Student: The target is a bacterial acetyltransferase of the GCN5 family, with this sequence: MTTSPYPIAISPDQVGEYPALTKSGGGYFYDDVLEYRVWVHPHAGGEDLHDGDDYYYAFATFEDAAECSNETPGAEQPLVLVRQFESINEPSPGVFEHYTTERITEWRVEWLADCKRTAASIPDFLKSRAR

The binder is a nanobody, numbered sequentially rather than by an antibody scheme, and it starts as: QVQLQESGGGLVQAGGSLRLSCAASGTTSRINYMGWYRQAPGKERELVAGIIRSGSTEYADSVKSRFTISRDNAKNTVYLQMNSLKPEDTAVYYCAARTAGAGRIWYWGQGTQVTVSS

Modelled complex:
């Protein structure tokens, strides 16, 4: 019996139903893991399933995504789609602003560590950066 | 490259039971959904039951409470336990598998005949 160090998708029955296009940027903290993604590139040796277009498979767990990535030619390492109910914008270097607009972003899976948002995460972040 | 192989079909009396199995092989890690569809002569293929890797299920109204779908993720195998069979359940039963994500891909088995005699 093993357990994943990566969260299972918050709504497993919605895996694959999220938009392919997502916002760029990190936002510093996440609220939910929505799905893990394995992008496949025909031009990099992947199977051509959609007239040369890149495509992805979606998973509820990191373990399933990693297995797919390892056995699929032309596949990237897994990414993770996260939902942020609040985010931190940096409109100028060193200037940070708190936004409460929900967004969905595609992250590297390594960014999940220590970045789960709590009620104090953004207030503490902003206070630590105020001068 | 996913292949699906059904088994367990056959002839059974009304009120009887059958258990269908479908084993997936090939690059099975990409499969999220597995399920059963059926097609009677002269009719459209219709959903019977489906299950995703997390265990969430769906059923056609006509088979609820009589059929149970289950899945063994380690064996990449889906099962359909069919109880209280009726003549109207007579059909070719097809195993189906589907990826999740952009550009969804369906895979289909060749089908197994289920015949329920009155």
């Amino acid at each position: 019996m093993t357990t994943s160090p990566y969260p299972i998708a918050i709504s497993p029955d919605q895996v694959g139903e999220y938009p392919a296009l997502t916002k760029s940027g990190g936002g510093y903290f996440y609220d939910d893991v929505l799905e893990y993604r394995v992008w496949v590139h025909p031009h990099a040796g992947g199977e051509d399933l959609h007239d040369g277009d890149d495509y992805y498979y979606a998973f509820a767990t990191f373990e399933d995504a990693a297995e797919c990535s390892n056995e699929t030619p032309g596949a990237e390492q897994p990414l993770v789609l996260v939902r942020q109910f609040e985010s931190i914008n940096e409109p100028s270097p060193g200037v940070f602003e708190h936004y409460t607009t929900e967004r969905i972003t595609e992250w590297r899976v390594e960014w999940l560590a220590d970045c789960k948002r709590t009620a104090a995460s953004i207030p503490d972040f902003l206070k630590s950066r105020a001068r | 490259q996913v292949q699906l192989q059904e088994s367990g079909g056959g002839l059974v009396q009304a009120g009887g039971s059958l258990r269908l199995s479908c084993a997936a092989s090939g690059t099975t890690s990409r499969i999220n959904y597995m399920g059963w569809y059926r097609q009677a002569p002269g009719k459209e293929r219709e959903l019977v039951a489906g299950i995703i890797r997390s265990g969430s299920t769906e059923y056609a109204d006509s088979v609820k409470s009589r059929f149970t779908i289950s899945r063994d993720n380690a064996k990449n195998t889906v099962y359909l336990q069919m109880n209280s069979l009726k003549p109207e359940d007579t059909a070719v039963y097809y195993c189906a598998a589907r990826t999740a994500g952009a550009g969804r891909i369906w895979y289909w088995g060749q089908g197994t005949q289920v015949t329920v005699s009155s």

Where is the site?

Tutor: It spans the target's strand residues Trp39 and Tyr55 to Phe59, helical residues including Pro12, Asp13, Asp64, Glu67 and Glu71, and nearby loops. All structures and outcomes here are model predictions, untested by experiment. Each trial changes the template, meaning the best design so far.

Student: The binder's Ala102, in CDR3, rests on the target's Tyr56, and their backbones hydrogen-bond. What does Ala102→Met do to the complex's predicted strength?

Tutor: It strengthens it, and becomes the template. Met keeps those contacts and adds the target's Trp39 and Tyr55, though binder Gly103 loses a hydrogen bond to target His50. The longer nonpolar chain probably fits these aromatic rings well.

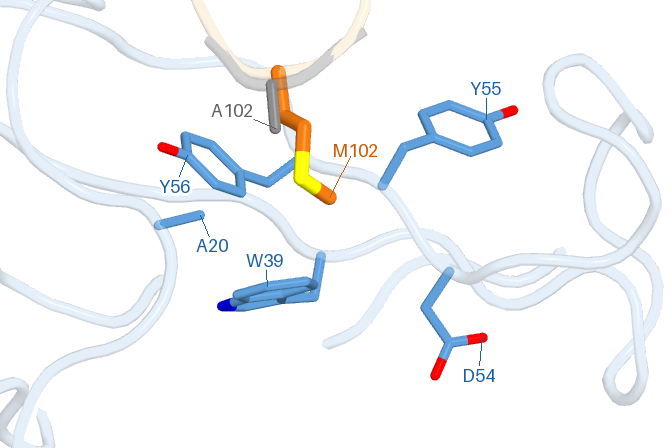
Ala102→Met near the target's Trp39, Tyr55 and Tyr56, with the old side chain gray, the new one orange and target residues blue. Throughout, dashed lines are the polar contacts of just the one model drawn; the text follows the consensus of the predictions, so the two can differ.

Student: Met102 now touches those three aromatics. Does Met102→Glu enhance predicted binding?

Tutor: No, it greatly reduces it, leaving no reliable pose. Burying a charge among the rings is probably costly.

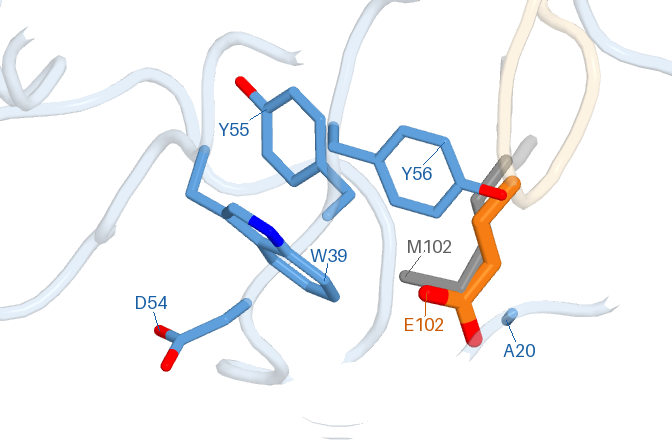
Met102→Glu beside the target's Trp39, Tyr55 and Tyr56.

Student: Ser29, in CDR1, contacts the target's Glu67 and Cys68 and hydrogen-bonds to Glu71. How does modelled binding shift with Ser29→Trp?

Tutor: Sharply downward, and the binder's placement becomes uncertain. A largely nonpolar ring may suit this acidic helix poorly.

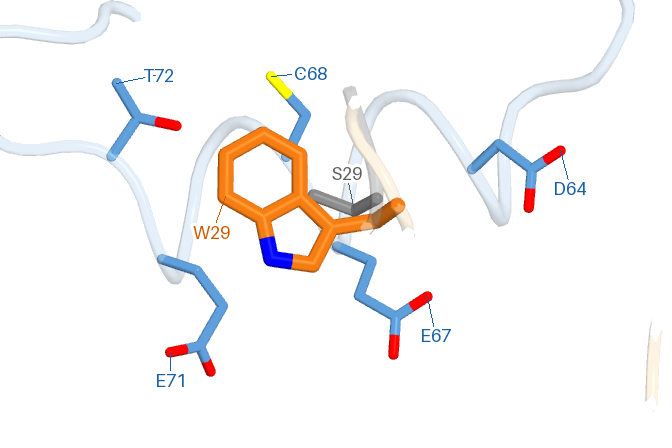
Ser29→Trp beside the target's Glu67, Cys68 and Glu71.

Student: Thr28 only grazes the target's Glu71. Is Thr28→Ile predicted to bind more tightly or loosely than the template?

Tutor: More loosely. Ile makes no lasting target contact, and binder Arg104 loses a hydrogen bond to the backbone of target Gly16. The cause is unclear from these contacts.

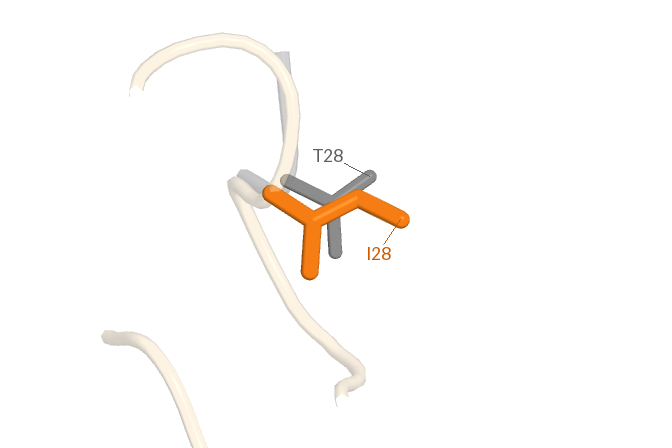
Thr28→Ile, with no target residue close enough to draw.

Student: Ala100, in CDR3, hydrogen-bonds backbone to backbone with the target's Ala58. What does Ala100→Leu do to computed binding?

Tutor: It weakens it greatly. Leu keeps that bond and touches target Val15, but binder Arg30 and Arg104 lose hydrogen bonds to target Tyr57 and Gly16. The extra bulk may unsettle the surrounding fit.

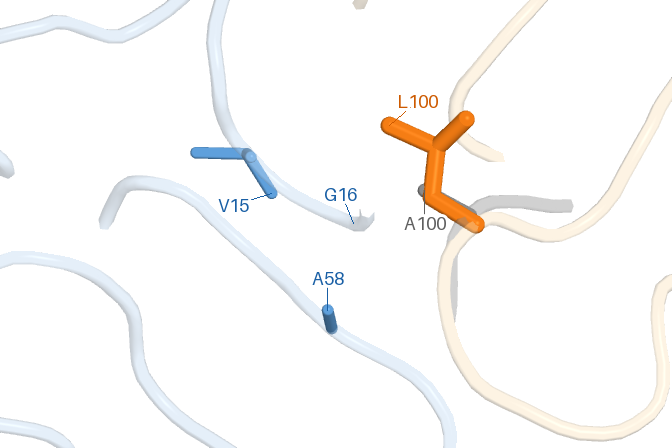
Ala100→Leu near the target's Val15, Gly16 and Ala58.

Student: Thr27 lies against the target's Glu71. Does Thr27→Asn improve predicted binding?

Tutor: No, it reduces it. Asn hardly reaches Glu71, suggesting that threonine's branched shape makes a useful contact.

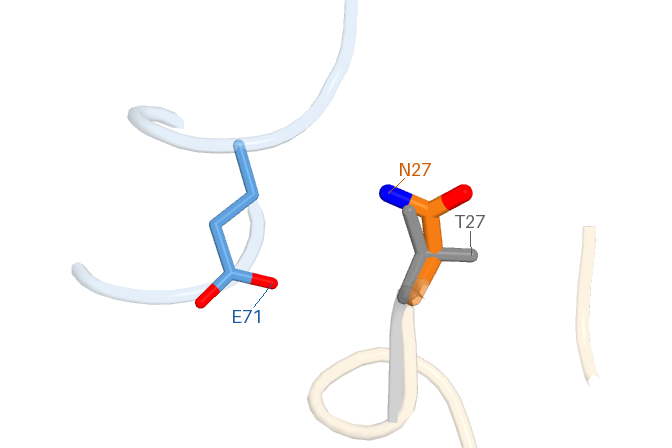
Thr27→Asn beside the target's Glu71.

Student: Thr99 rests on the target's Tyr57. Which way does expected binding move with Thr99→Glu?

Tutor: Far downward, with no convincing complex. A carboxylate is probably a poor partner for that ring, especially within an acidic site.

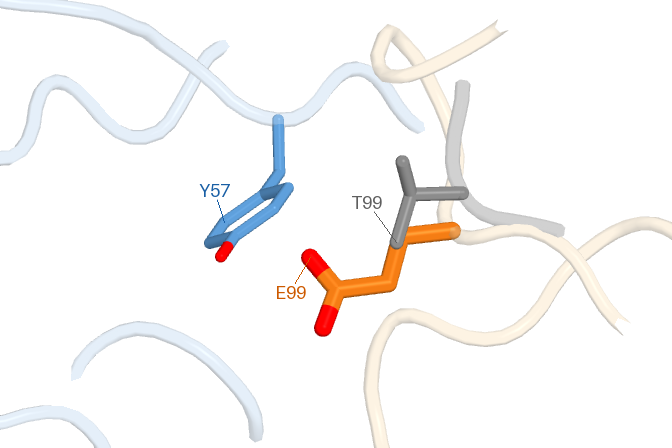
Thr99→Glu laid onto the template's pose, beside the target's Tyr57.

Student: Arg30 both leans on the target's Tyr57 and hydrogen-bonds to it. Is Arg30→Ala tighter or looser in the model?

Tutor: Looser. Ala still touches Tyr57, but its side chain cannot hydrogen-bond, which probably explains the loss.

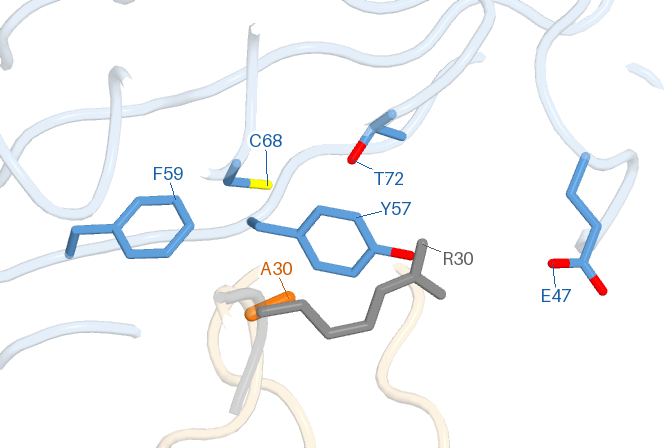
Arg30→Ala near the target's Glu47 and Tyr57.

Student: Back to Ala100, with its backbone bond to the target's Ala58. What does Ala100→Gly do to predicted strength?

Tutor: It weakens it severely, and no dependable pose emerges. Glycine may make the loop too flexible. Taken with the leucine result, this suggests a position needing a small side chain.

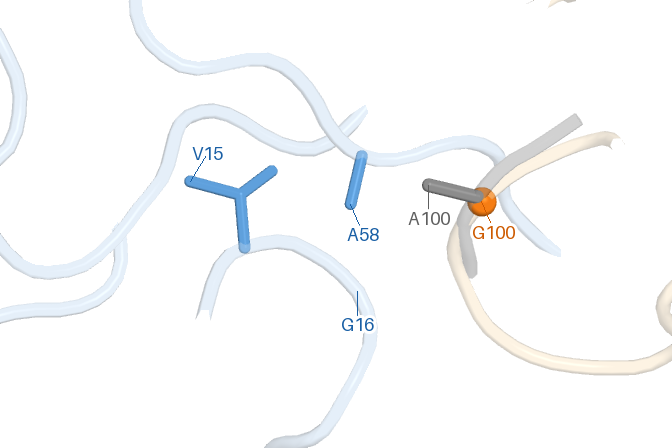
Ala100→Gly near the target's Val15, Gly16 and Ala58.

Student: Ser54, in CDR2, touches the target's Pro12. Does Ser54→Thr enhance computed binding?

Tutor: No, it is essentially unaltered, so Ser stays. Thr also touches Pro12, and its extra methyl seems to add little. Binder Arg104 again loses its bond to target Gly16, so that bond may be dispensable.

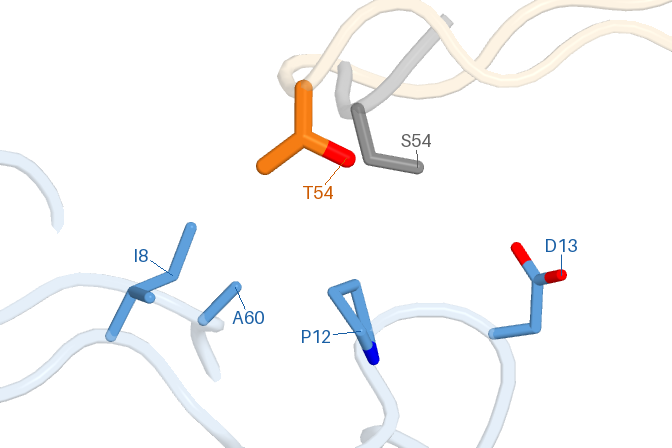
Ser54→Thr near the target's Pro12 and Asp13.

Student: Gly101 brushes the target's Gly16, Tyr56 and Ala58. How does predicted binding shift, if at all, with Gly101→Ile?

Tutor: Steeply downward, without a credible pose. There is probably no room for a side chain where the loop runs so near the target.

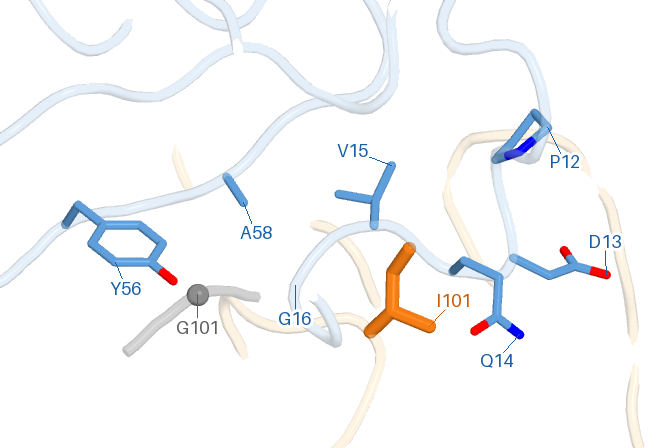
Gly101→Ile laid onto the template's pose, near the target's Gly16, Tyr56 and Ala58.

Student: Arg30 still has its packing and hydrogen bond with the target's Tyr57. Is Arg30→Leu expected to be tighter or looser?

Tutor: Much looser, with no trustworthy docked arrangement. Like alanine, leucine lacks arginine's charge and hydrogen-bond donors, and its branching may fit badly too.

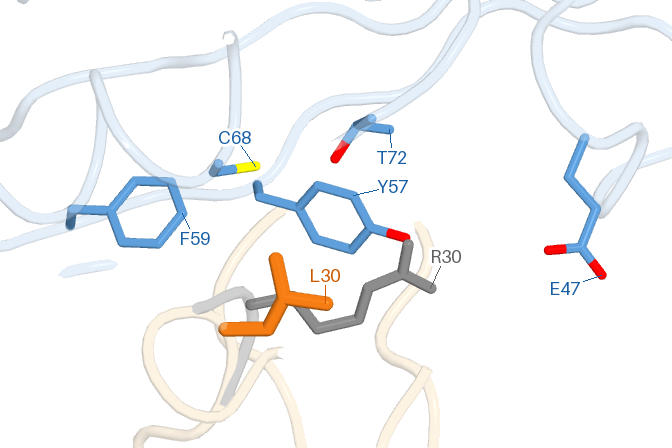
Arg30→Leu near the target's Glu47 and Tyr57.

Student: Take Gly101 again, lightly touching the target's Gly16, Tyr56 and Ala58. What does Gly101→Lys do to the modelled complex?

Tutor: It weakens it greatly, and the pose is again unresolved. Two very different side chains fare alike, pointing to limited space or a backbone shape that needs glycine.

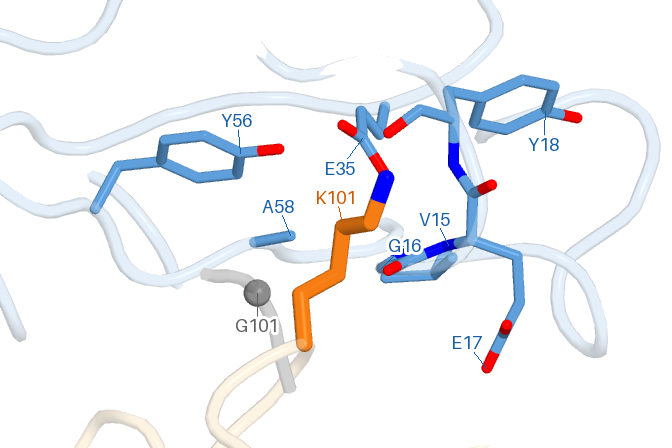
Gly101→Lys laid onto the template's pose, near the target's Gly16, Glu17, Tyr56 and Ala58.

Student: Gly103 makes only faint contact with the target's His50. Does Gly103→Tyr enhance predicted binding?

Tutor: Yes, greatly, and it joins Met102 in the template. Tyr lies against the target's Leu49, His50 and Tyr55, probably covering surface that glycine leaves bare. The gain comes despite binder Arg104 losing its bond to target Gly16.

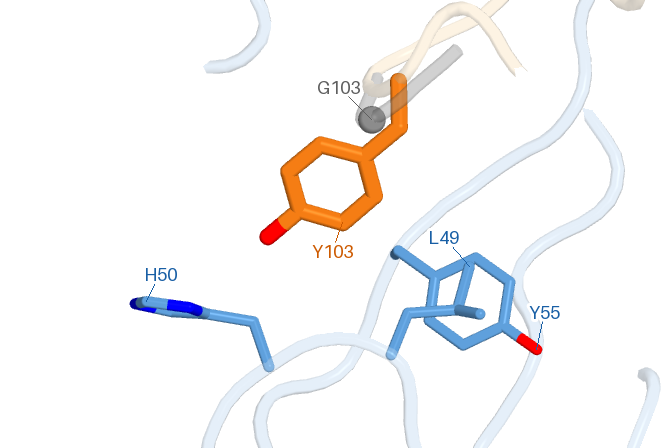
Gly103→Tyr beside the target's Leu49, His50 and Tyr55.

Student: Met102 contacts the target's Trp39, Tyr55 and Tyr56. How does computed binding shift with Met102→Phe?

Tutor: Downward. Phe keeps both tyrosine contacts and the backbone bond to Tyr56, but trades Trp39 for target Ala20, while binder Ile105 leaves target Leu49. Flexible methionine probably fits better than a rigid ring.

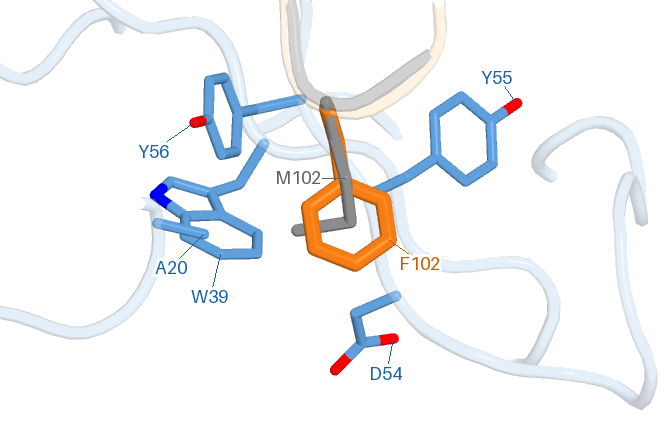
Met102→Phe near the target's Ala20, Trp39, Tyr55 and Tyr56.

Student: Ser29 touches the target's Glu67 and Cys68, and bonds to Glu71 through both backbone and side chain. Is Ser29→Arg predicted to be tighter or looser?

Tutor: Neither, so Ser remains. Arg touches all three but keeps only the backbone bond. Binder Thr28 gains a backbone bond to Glu71, while binder Arg53 loses its salt bridge to target Asp64. These may cancel out, and size alone seems no obstacle here.

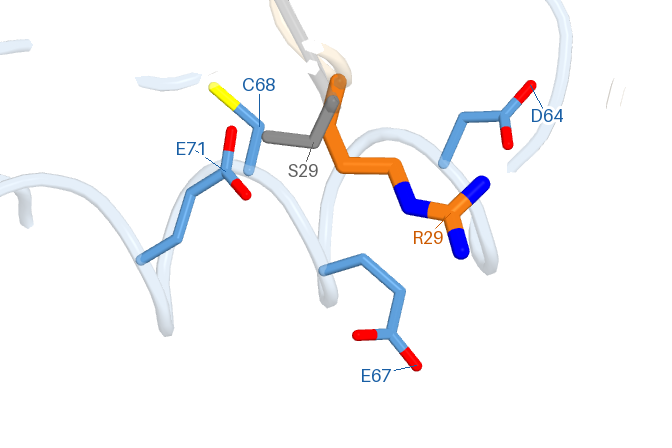
Ser29→Arg near the target's Asp64, Glu67, Cys68 and Glu71.

Student: Ser54 still rests on the target's Pro12. What does Ser54→Arg do to expected binding strength?

Tutor: It strengthens it, and is carried forward. Arg leaves Pro12, lies along the target's Ala60 and Thr61, and forms a salt bridge with Asp64. Binder Arg53 gains a salt bridge to target Glu67, and binder Ser56 a backbone hydrogen bond to target Asp13. Reach and positive charge probably suit this acidic patch.

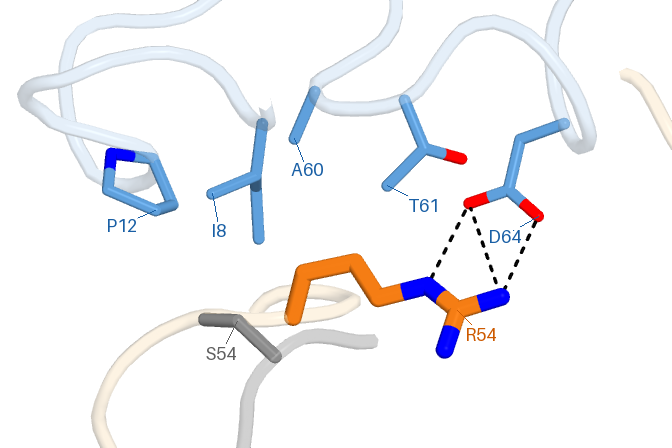
Ser54→Arg near the target's Pro12, Ala60, Thr61 and Asp64.

Student: Ser29 retains its contacts with the target's Glu67 and Cys68 and both bonds to Glu71. Does Ser29→Met enhance modelled binding?

Tutor: No, it greatly reduces it. Met touches Glu67 and Glu71 without either hydrogen bond. Binder Thr27 also loses Glu71, and binder Arg53 its bridge to Glu67. Together with the tryptophan and arginine results, this suggests that polarity matters here.

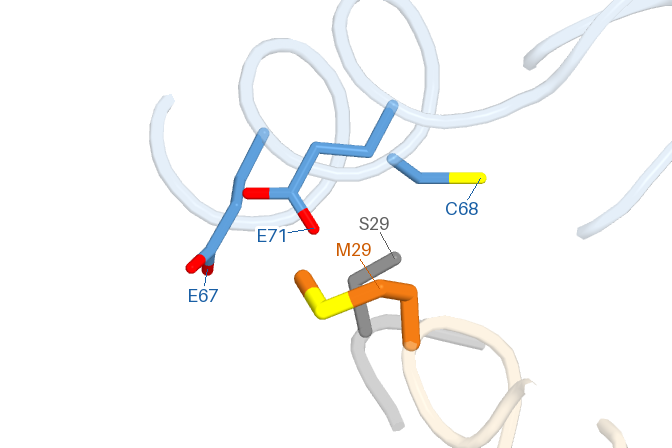
Ser29→Met beside the target's Glu67, Cys68 and Glu71.

Student: Which design is best overall?

Tutor: The one carrying Ser54→Arg/Ala102→Met/Gly103→Tyr, predicted to bind far better than the start, with a confidently modelled interface. Its sequence is: QVQLQESGGGLVQAGGSLRLSCAASGTTSRINYMGWYRQAPGKERELVAGIIRRGSTEYADSVKSRFTISRDNAKNTVYLQMNSLKPEDTAVYYCAARTAGMYRIWYWGQGTQVTVSS

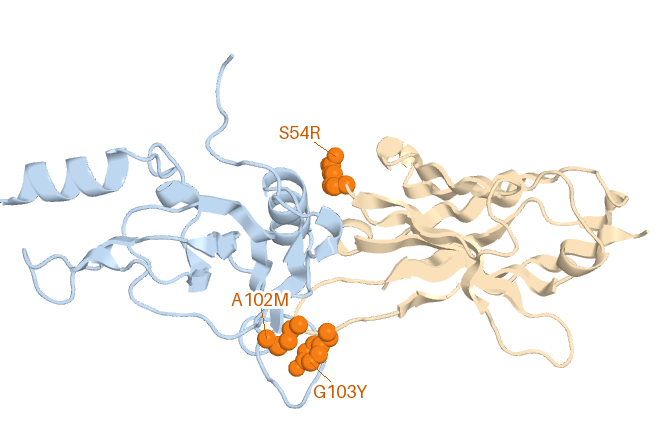
The final complex, with the target pale blue, the binder pale orange and the side chains that differ from the start as orange spheres.

Student: What does this target want from a binder?

Tutor: The predictions favor a CDR3 whose backbone bonds to the target's Tyr56 and Ala58, with a small Ala100, a bare Gly101, and Thr99 against target Tyr57. Beside these, they favor a flexible nonpolar Met102 among the target's aromatics and an aromatic Tyr103 over target Leu49 and Tyr55.

Around that core, they favor polar and positive side chains. The binder's Arg30 engages target Glu47 and Tyr57, Arg53 and Arg54 meet the helix bearing Asp64 and Glu67, and Thr27 and Ser29 hold Glu71.

They argue against glutamate at binder positions 99 and 102, bulk at 100 and 101, glycine at 100, a rigid ring at 102, and the largely nonpolar replacements tried at 28 to 30.